# Substitutions in a nanobody against pectinesterase

## Surface and starting design

The binder covers a mixed patch of pectinesterase, a plant cell-wall enzyme. Strands and loops supply much of the patch, and helical segments complete it. The structures and the outcomes below all come from computation; nobody has measured binding for any of these designs.

Target sequence: MRQFYTRCRVAGTVDFVFGNSAAVLHDTALVILPRQLRPEKGENDAVTAQGRTDPAQPTGIVLRGCSVNGSDEYMAMYRQRPEVHRVYLGRPWKEYSRTVYVGCTLAEIVQPQGWMPWSGDFALKTLYYGEFDSAGPGARDAGQRVKWSSQVPKDHVDVYSVANFIQGHEWIPKV

Starting nanobody: EVQLVESGGGVVQPGGSLRLSCVASRIDIEYNMFAWYRQTPGNQRDWLATIRIRGGTNYADSVKGRFTVSRDNAKNTVYLQMNSLRPEDTALYYCRDSDFDYWGQGTLVTVSS

Residues are numbered sequentially along each chain, not by an antibody scheme. On the target, positive charge comes from R7, R64, K154 and K174, and negative charge from D27, D133, D155 and D158. Among them lie nonpolar side chains: F4, V102, F132, V157 and V162. In the binder's CDR1, Y31 rests against target R7 and M33 against R64 and V102. In CDR2, R52 and R54 form salt bridges with D133 and D27. In CDR3, D99 pairs with R64, while F100 lies against V162 and H169. Each variant is compared with the parent, the best design so far.

## 1. Y31->E + I53->H

Y31, in CDR1, lies against target R7, and its backbone hydrogen-bonds to H26. I53, in CDR2, contacts H26, D27 and G65. The double variant comes out far behind in the prediction, and the starting design remains the parent. No reliable pose is predicted, so new contacts cannot be read. Both substitutions replace largely nonpolar contact surface with more polar groups, a plausible cost that the pair cannot assign to either one.

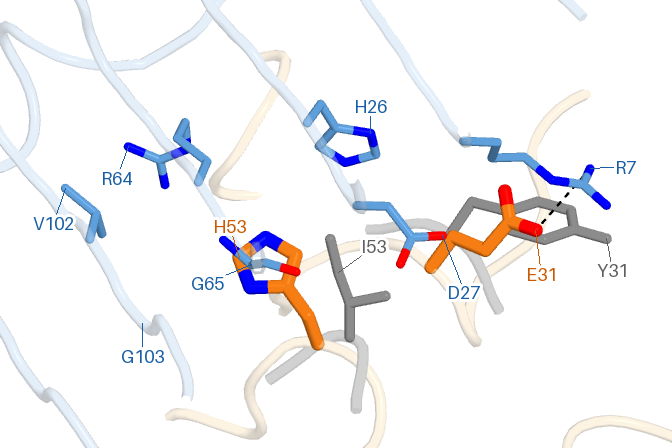
Close-up of Y31->E and I53->H with target residues R7, H26, D27, R64 and G65; the old side chains are gray, the new ones orange and the target's residues blue. These views use one predicted model apiece and draw its polar contacts as dashes; only those that persist from model to model count as bonds in the text.

## 2. R54->G

R54, in CDR2, forms a salt bridge with target D27. Replacing it with glycine removes the side chain and its charge. The variant comes out ahead in the prediction and becomes the parent. G54 has no lasting contact, and N32 loses its hydrogen bond to H26, but F100 now reaches F4. That added aromatic contact may help, though the contacts do not fully explain a gain that costs a salt bridge.

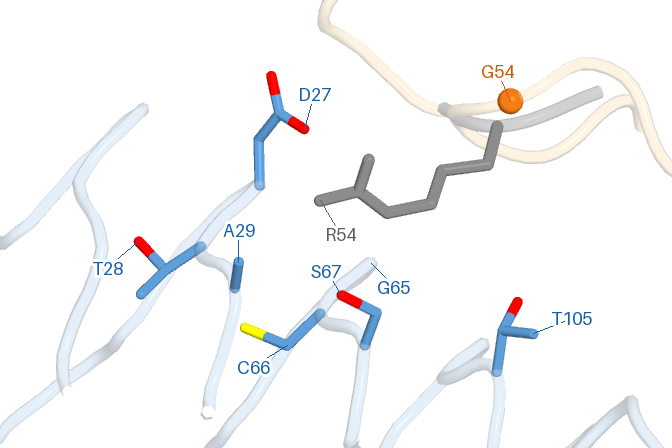
Close-up of R54->G with target residues D27, G65, C66 and T105.

## 3. R52->F

In the parent, R52 of CDR2 contacts G103 and D133 and forms a salt bridge with D133. Phenylalanine gives up the charge for an aromatic ring. In the prediction this variant comes out level with the parent, which is retained. The pose shifts: F52 sits against F132, K154 and V157, Y31 moves from R7 to D27 and G65, and M33 loses R64 and G103. N32 regains its hydrogen bond to H26. New nonpolar contact probably offsets the lost salt bridge.

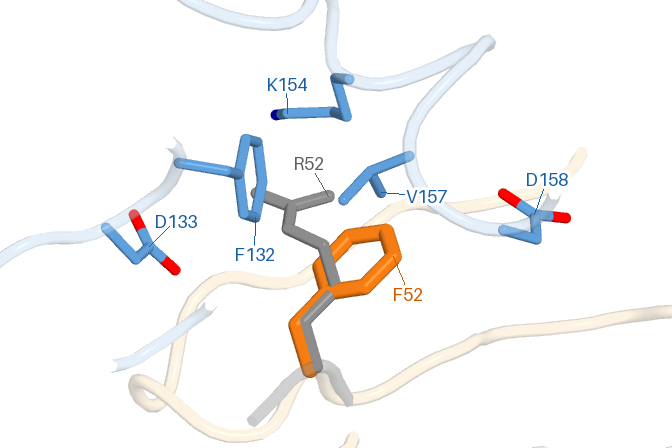
Close-up of R52->F, with the old binder laid onto the new pose, and target residues F132, D133, K154, V157 and D158.

## 4. E30->R + M33->E

Both positions are in CDR1. E30 has no steady contact with the target, while M33 lies against R64 and G103. The prediction puts this variant far behind, so the parent stands. Without a dependable pose, the replacements' contacts are unknown. Exchanging a nonpolar methionine for a charged side chain may be costly, but E30->R is not tested separately.

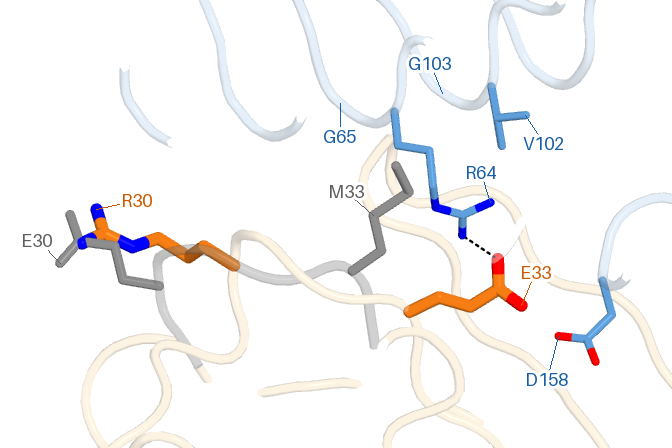
Close-up of E30->R and M33->E with target residues R64, G65, V102, G103 and D158.

## 5. Y31->F + N32->S

Y31 still contacts R7 and hydrogen-bonds to H26 through its backbone; its CDR1 neighbor N32 has only marginal contact with H26. The substitutions remove a hydroxyl at one position and shorten the side chain at the other. The variant comes out level in the prediction, and the parent is kept. F31 preserves both of the tyrosine's interactions, S32 remains marginal, and M33 gains contact with V102. The tyrosine hydroxyl therefore seems to matter little here.

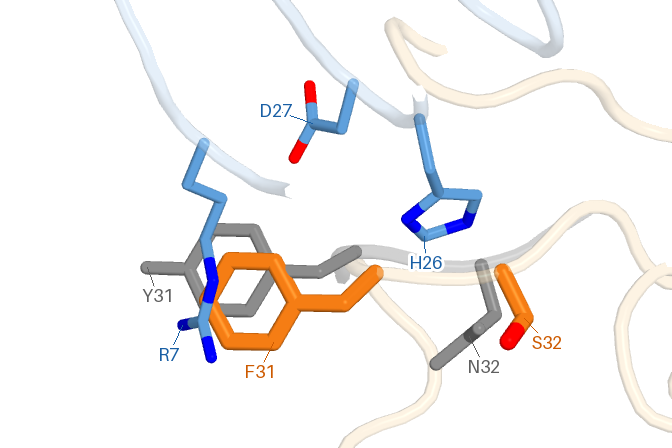
Close-up of Y31->F and N32->S with target residues R7, H26 and D27.

## 6. N58->E + S98->T

N58, in CDR2, contacts and hydrogen-bonds to target D133. S98, in CDR3, uses its backbone to hydrogen-bond to R64. This variant comes out far behind in the prediction; the parent does not change. Its pose is too uncertain to show what replaces those contacts. E58 would bring negative charge toward the acidic D133, a likely source of repulsion, although the contribution of S98->T remains open.

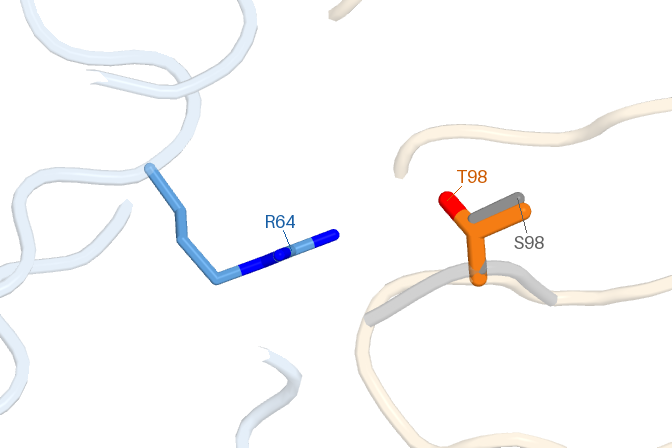
Close-up of S98->T, laid onto the earlier design's pose, with target residue R64.

## 7. N32->H

Here the marginal CDR1 contact between N32 and target H26 is tested with a larger, aromatic side chain. The variant comes out behind in the prediction, leaving the parent in place. H32 makes only slight contact with V175, and M33 loses G103. Elsewhere, D101 gains a hydrogen bond to N164 but comes close to D158. The two like charges may account for part of the loss.

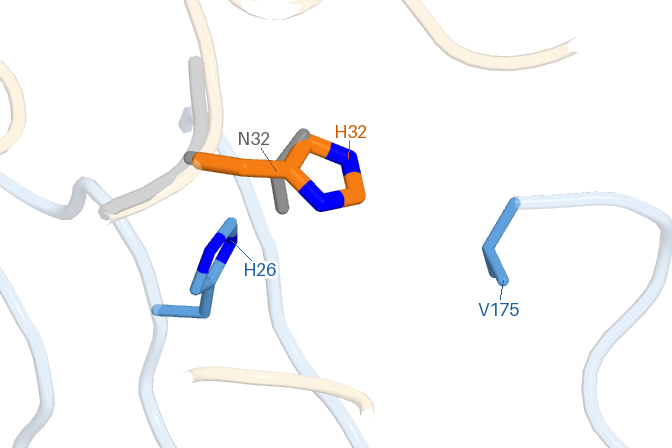
Close-up of N32->H with target residues H26 and V175.

## 8. Y31->V

Valine replaces the CDR1 tyrosine that contacts R7 and hydrogen-bonds to H26 through its backbone. Alone, this substitution comes out far behind in the prediction, and the parent is retained. The predicted pose is not trustworthy enough to list new contacts. Valine is smaller and lacks an aromatic ring, so it probably offers R7 less contact in this parent.

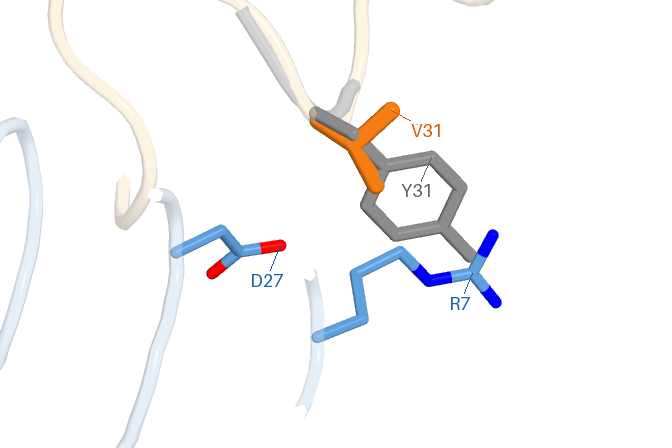
Close-up of Y31->V, laid onto the earlier design's pose, with target residues R7 and D27.

## 9. Y31->V + D99->E

The same CDR1 substitution is now joined by one in CDR3. D99 forms a salt bridge with R64, contacts and hydrogen-bonds to H26, and shares a backbone hydrogen bond with V162. This variant comes out far ahead in the prediction and becomes the parent.

The pose shifts. V31 keeps its backbone hydrogen bond to H26 and contacts H26 and D27. E99 retains the R64 salt bridge, touches H26, S161 and V162, and hydrogen-bonds to the backbone of V162; its own backbone pairs with A163. M33 moves to D158, and R52 to F132 and V157. Glutamate keeps the negative charge on a longer side chain, which may suit R64 and its surroundings. Since Y31->V alone fares badly, the gain depends on adding D99->E, but D99->E alone is untested.

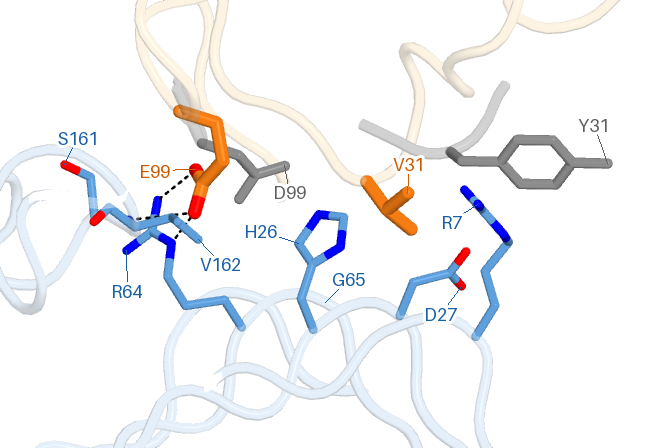
Close-up of Y31->V and D99->E with target residues R7, H26, D27, R64, S161 and V162.

## 10. F100->H

F100, in CDR3, lies against F4, H26 and V162 of the target. Histidine keeps an aromatic ring but is more polar. The variant comes out behind in the prediction, so the parent carries on. H100 still reaches F4 and V162 but loses H26, while N32 gains a hydrogen bond to H26. The more polar ring is probably less suited to this largely nonpolar contact.

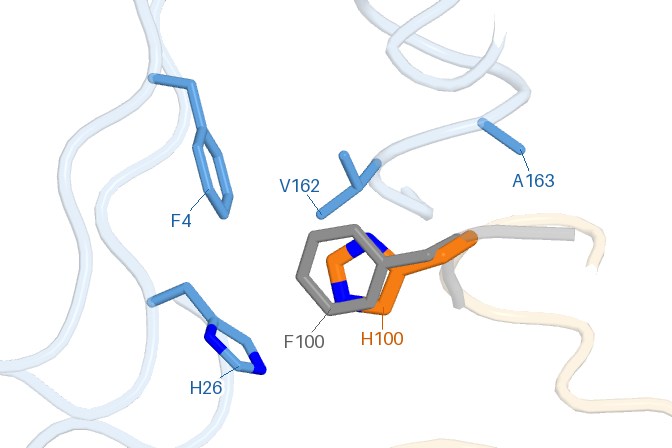
Close-up of F100->H with target residues F4, H26, V162 and A163.

## 11. I53->R + F100->V

I53, in CDR2, contacts R64, G65 and G103; F100, in CDR3, contacts F4, H26 and V162. Together the substitutions come out far behind in the prediction, and the parent is unchanged. The replacements have no reliably predicted placement. R53 would put positive charge near R64, a plausible source of repulsion, but the pair does not separate this from the loss of the phenylalanine.

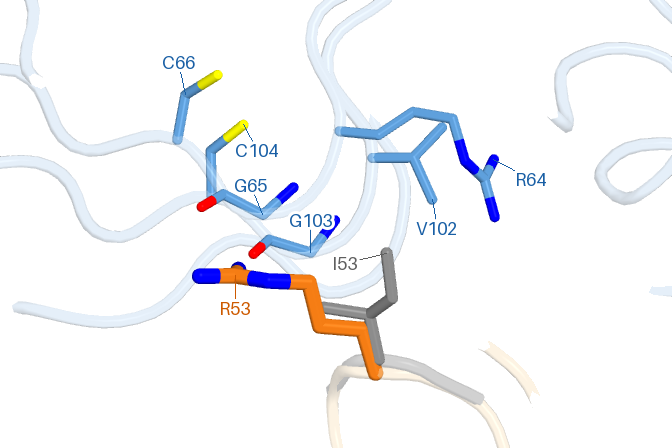
Close-up of I53->R, laid onto the earlier design's pose, with target residues R64, G65, V102 and G103.

## 12. F100->L

Leucine keeps position 100 nonpolar but removes the ring that contacts F4, H26 and V162. In the prediction, the variant comes out behind the parent, which is kept. L100 touches F4 and H26 but not V162. V31 exchanges H26 for G65, R52 exchanges V157 for K154, and M33 loses D158; N32 gains a hydrogen bond to H26. Nonpolar character alone does not appear to replace the aromatic ring.

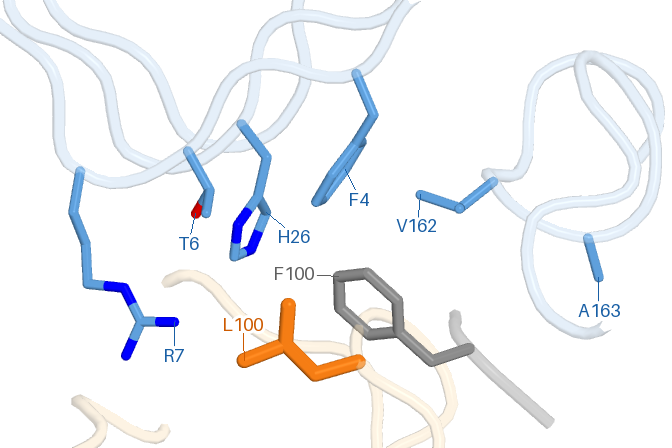
Close-up of F100->L with target residues F4, R7, H26, V162 and A163.

## 13. G54->I + T57->E

Both substitutions are in CDR2. G54 has only slight contact with D133, and T57 has no steady contact. The variant comes out behind in the prediction; the parent stays. I54 gains contact with G103, D133 and A135, while E57 still touches nothing consistently. R52 moves its salt bridge from D158 to D133 and loses V157, M33 loses D158, and N32 gains a hydrogen bond to H26. The bulkier I54 may disturb these neighbors, but the pair leaves its share of the loss uncertain.

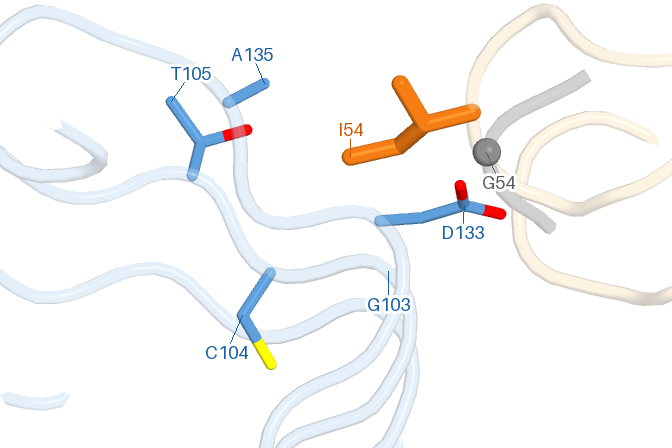
Close-up of G54->I with target residues G103, T105, D133 and A135.

## 14. N32->R + R52->S

N32, in CDR1, has slight contact with H26. R52, in CDR2, touches F132 and V157 and forms a salt bridge with D158. With both changed, the variant comes out behind in the prediction, and the parent continues. R32 hydrogen-bonds to the backbone of V175. S52 keeps F132 and hydrogen-bonds to D133, but loses V157 and the salt bridge. G56, F100 and Y102 also gain contacts. The small, uncharged serine probably gives up too much at position 52, though N32->R may contribute.

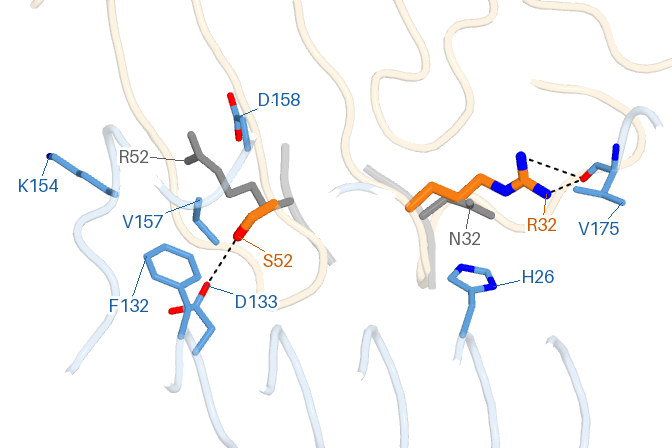
Close-up of N32->R and R52->S with target residues H26, F132, D133, V157, D158 and V175.

## 15. R26->N + Y102->R

R26, in CDR1, has marginal contact with V175, while Y102, in CDR3, lies against K174. This variant comes out behind in the prediction, and the parent remains. N26 has no steady contact, R102 only grazes K174 and V175, and V31 loses H26. Repulsion between R102 and K174 is a plausible reason, but the pair does not isolate it.

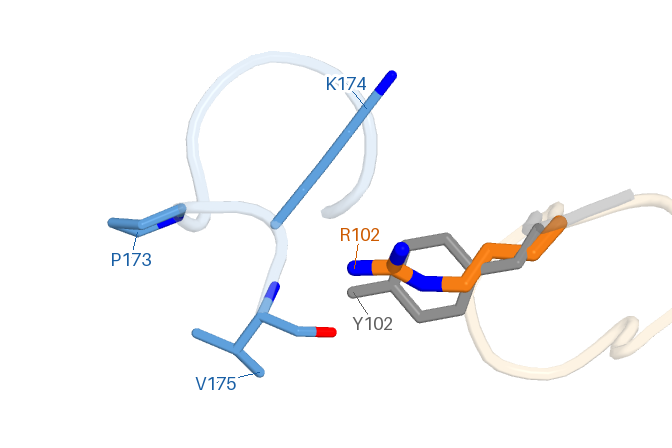
Close-up of Y102->R with target residues P173, K174 and V175.

## 16. E99->T

E99, in CDR3, forms a salt bridge with R64, contacts H26, S161 and V162, and hydrogen-bonds to the backbone of V162. Threonine is shorter and uncharged. The variant comes out far behind in the prediction, and the parent is retained. Its new contacts cannot be assigned with confidence. Loss of the negative charge facing R64 is the likeliest reason.

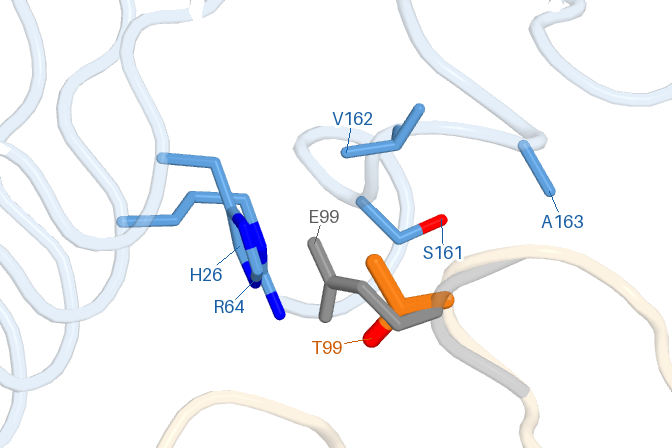
Close-up of E99->T, laid onto the earlier design's pose, with target residues H26, R64, S161, V162 and A163.

## 17. R52->F + T57->W

In CDR2, R52 contacts F132 and V157 and forms a salt bridge with D158; T57 has no steady contact. Two aromatic residues replace them. The variant comes out ahead in the prediction and becomes the parent. F52 contacts F132, K154 and V157, while W57 hydrogen-bonds to K154 through its backbone. Hydrogen bonds also appear from N32 to H26, from the G56 backbone to D133, and from N58 to D155. F52 probably suits the nonpolar F132 and V157, but the gain cannot be divided between the two substitutions.

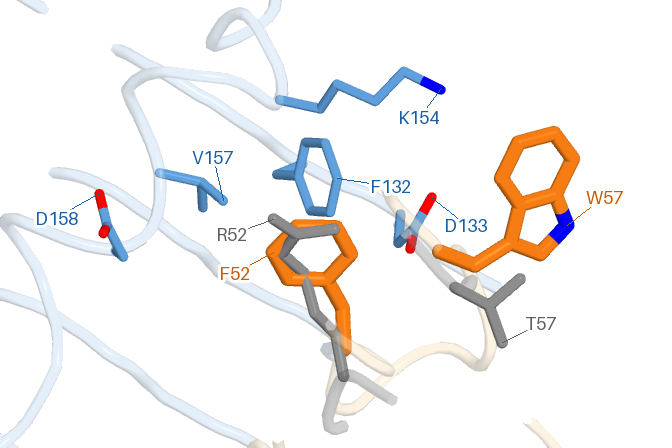
Close-up of R52->F and T57->W with target residues F132, D133, K154, V157 and D158.

## 18. Y102->R

Y102, in CDR3, lies against target K174; arginine is now tested there alone. The variant comes out behind in the prediction, so the parent stands. R102 makes no steady contact, and I53 loses G65. Like charge between R102 and K174 is the probable reason.

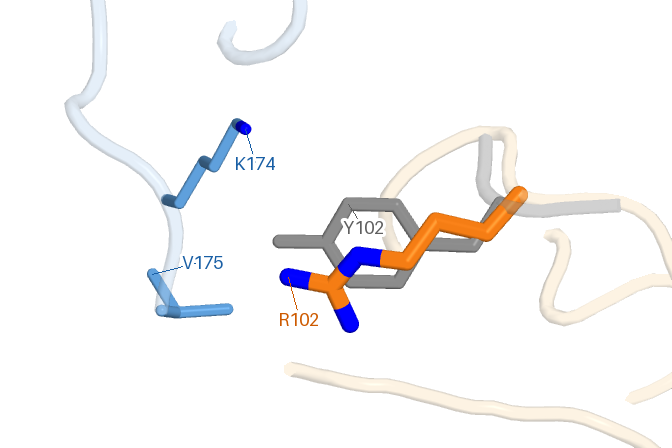
Close-up of Y102->R with target residues K174 and V175.

## Final design

The best design is the variant from section 17. It carries Y31->V, R52->F, R54->G, T57->W and D99->E, and comes out far ahead of the starting design in the prediction.

Final nanobody: EVQLVESGGGVVQPGGSLRLSCVASRIDIEVNMFAWYRQTPGNQRDWLATIFIGGGWNYADSVKGRFTVSRDNAKNTVYLQMNSLRPEDTALYYCRDSEFDYWGQGTLVTVSS

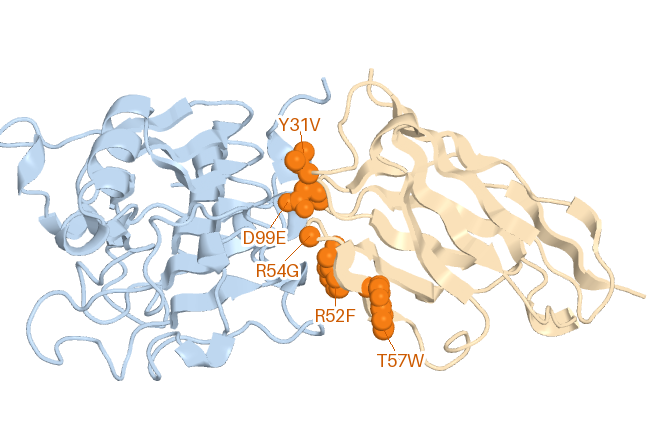
The whole final complex, with the target pale blue, the binder pale orange and the side chains that differ from the start shown as orange spheres.

## What this target wants from a binder

The predictions favor a negatively charged side chain at binder position 99, facing target R64. Glutamate belongs to the strongest designs, and threonine is strongly disfavored. Position 100 favors phenylalanine against F4, H26 and V162: histidine and leucine each fall behind, and valine does so in a pair.

At position 52, phenylalanine suits the surface formed by F132, K154 and V157. It is level with arginine in one parent and part of a gain in another, where tryptophan at 57 shares the credit. Serine at 52 looks unfavorable, though only in a pair. Glycine is favored over arginine at 54, and the paired isoleucine variant gives no reason to refill that position.

Position 31 depends on its surroundings. Phenylalanine appears tolerated in place of tyrosine, while valine is favored only alongside glutamate at 99. Isoleucine at 53 and methionine at 33 are best kept nonpolar, although their charged or polar replacements were tested only in pairs.

The clearest charge to avoid is arginine at 102, near K174. Glutamate at 58, near D133 and D155, is also a poor prospect, with the doubt that comes from a paired test. Finally, more contacts do not guarantee a better prediction: several variants gain interactions and still fall behind.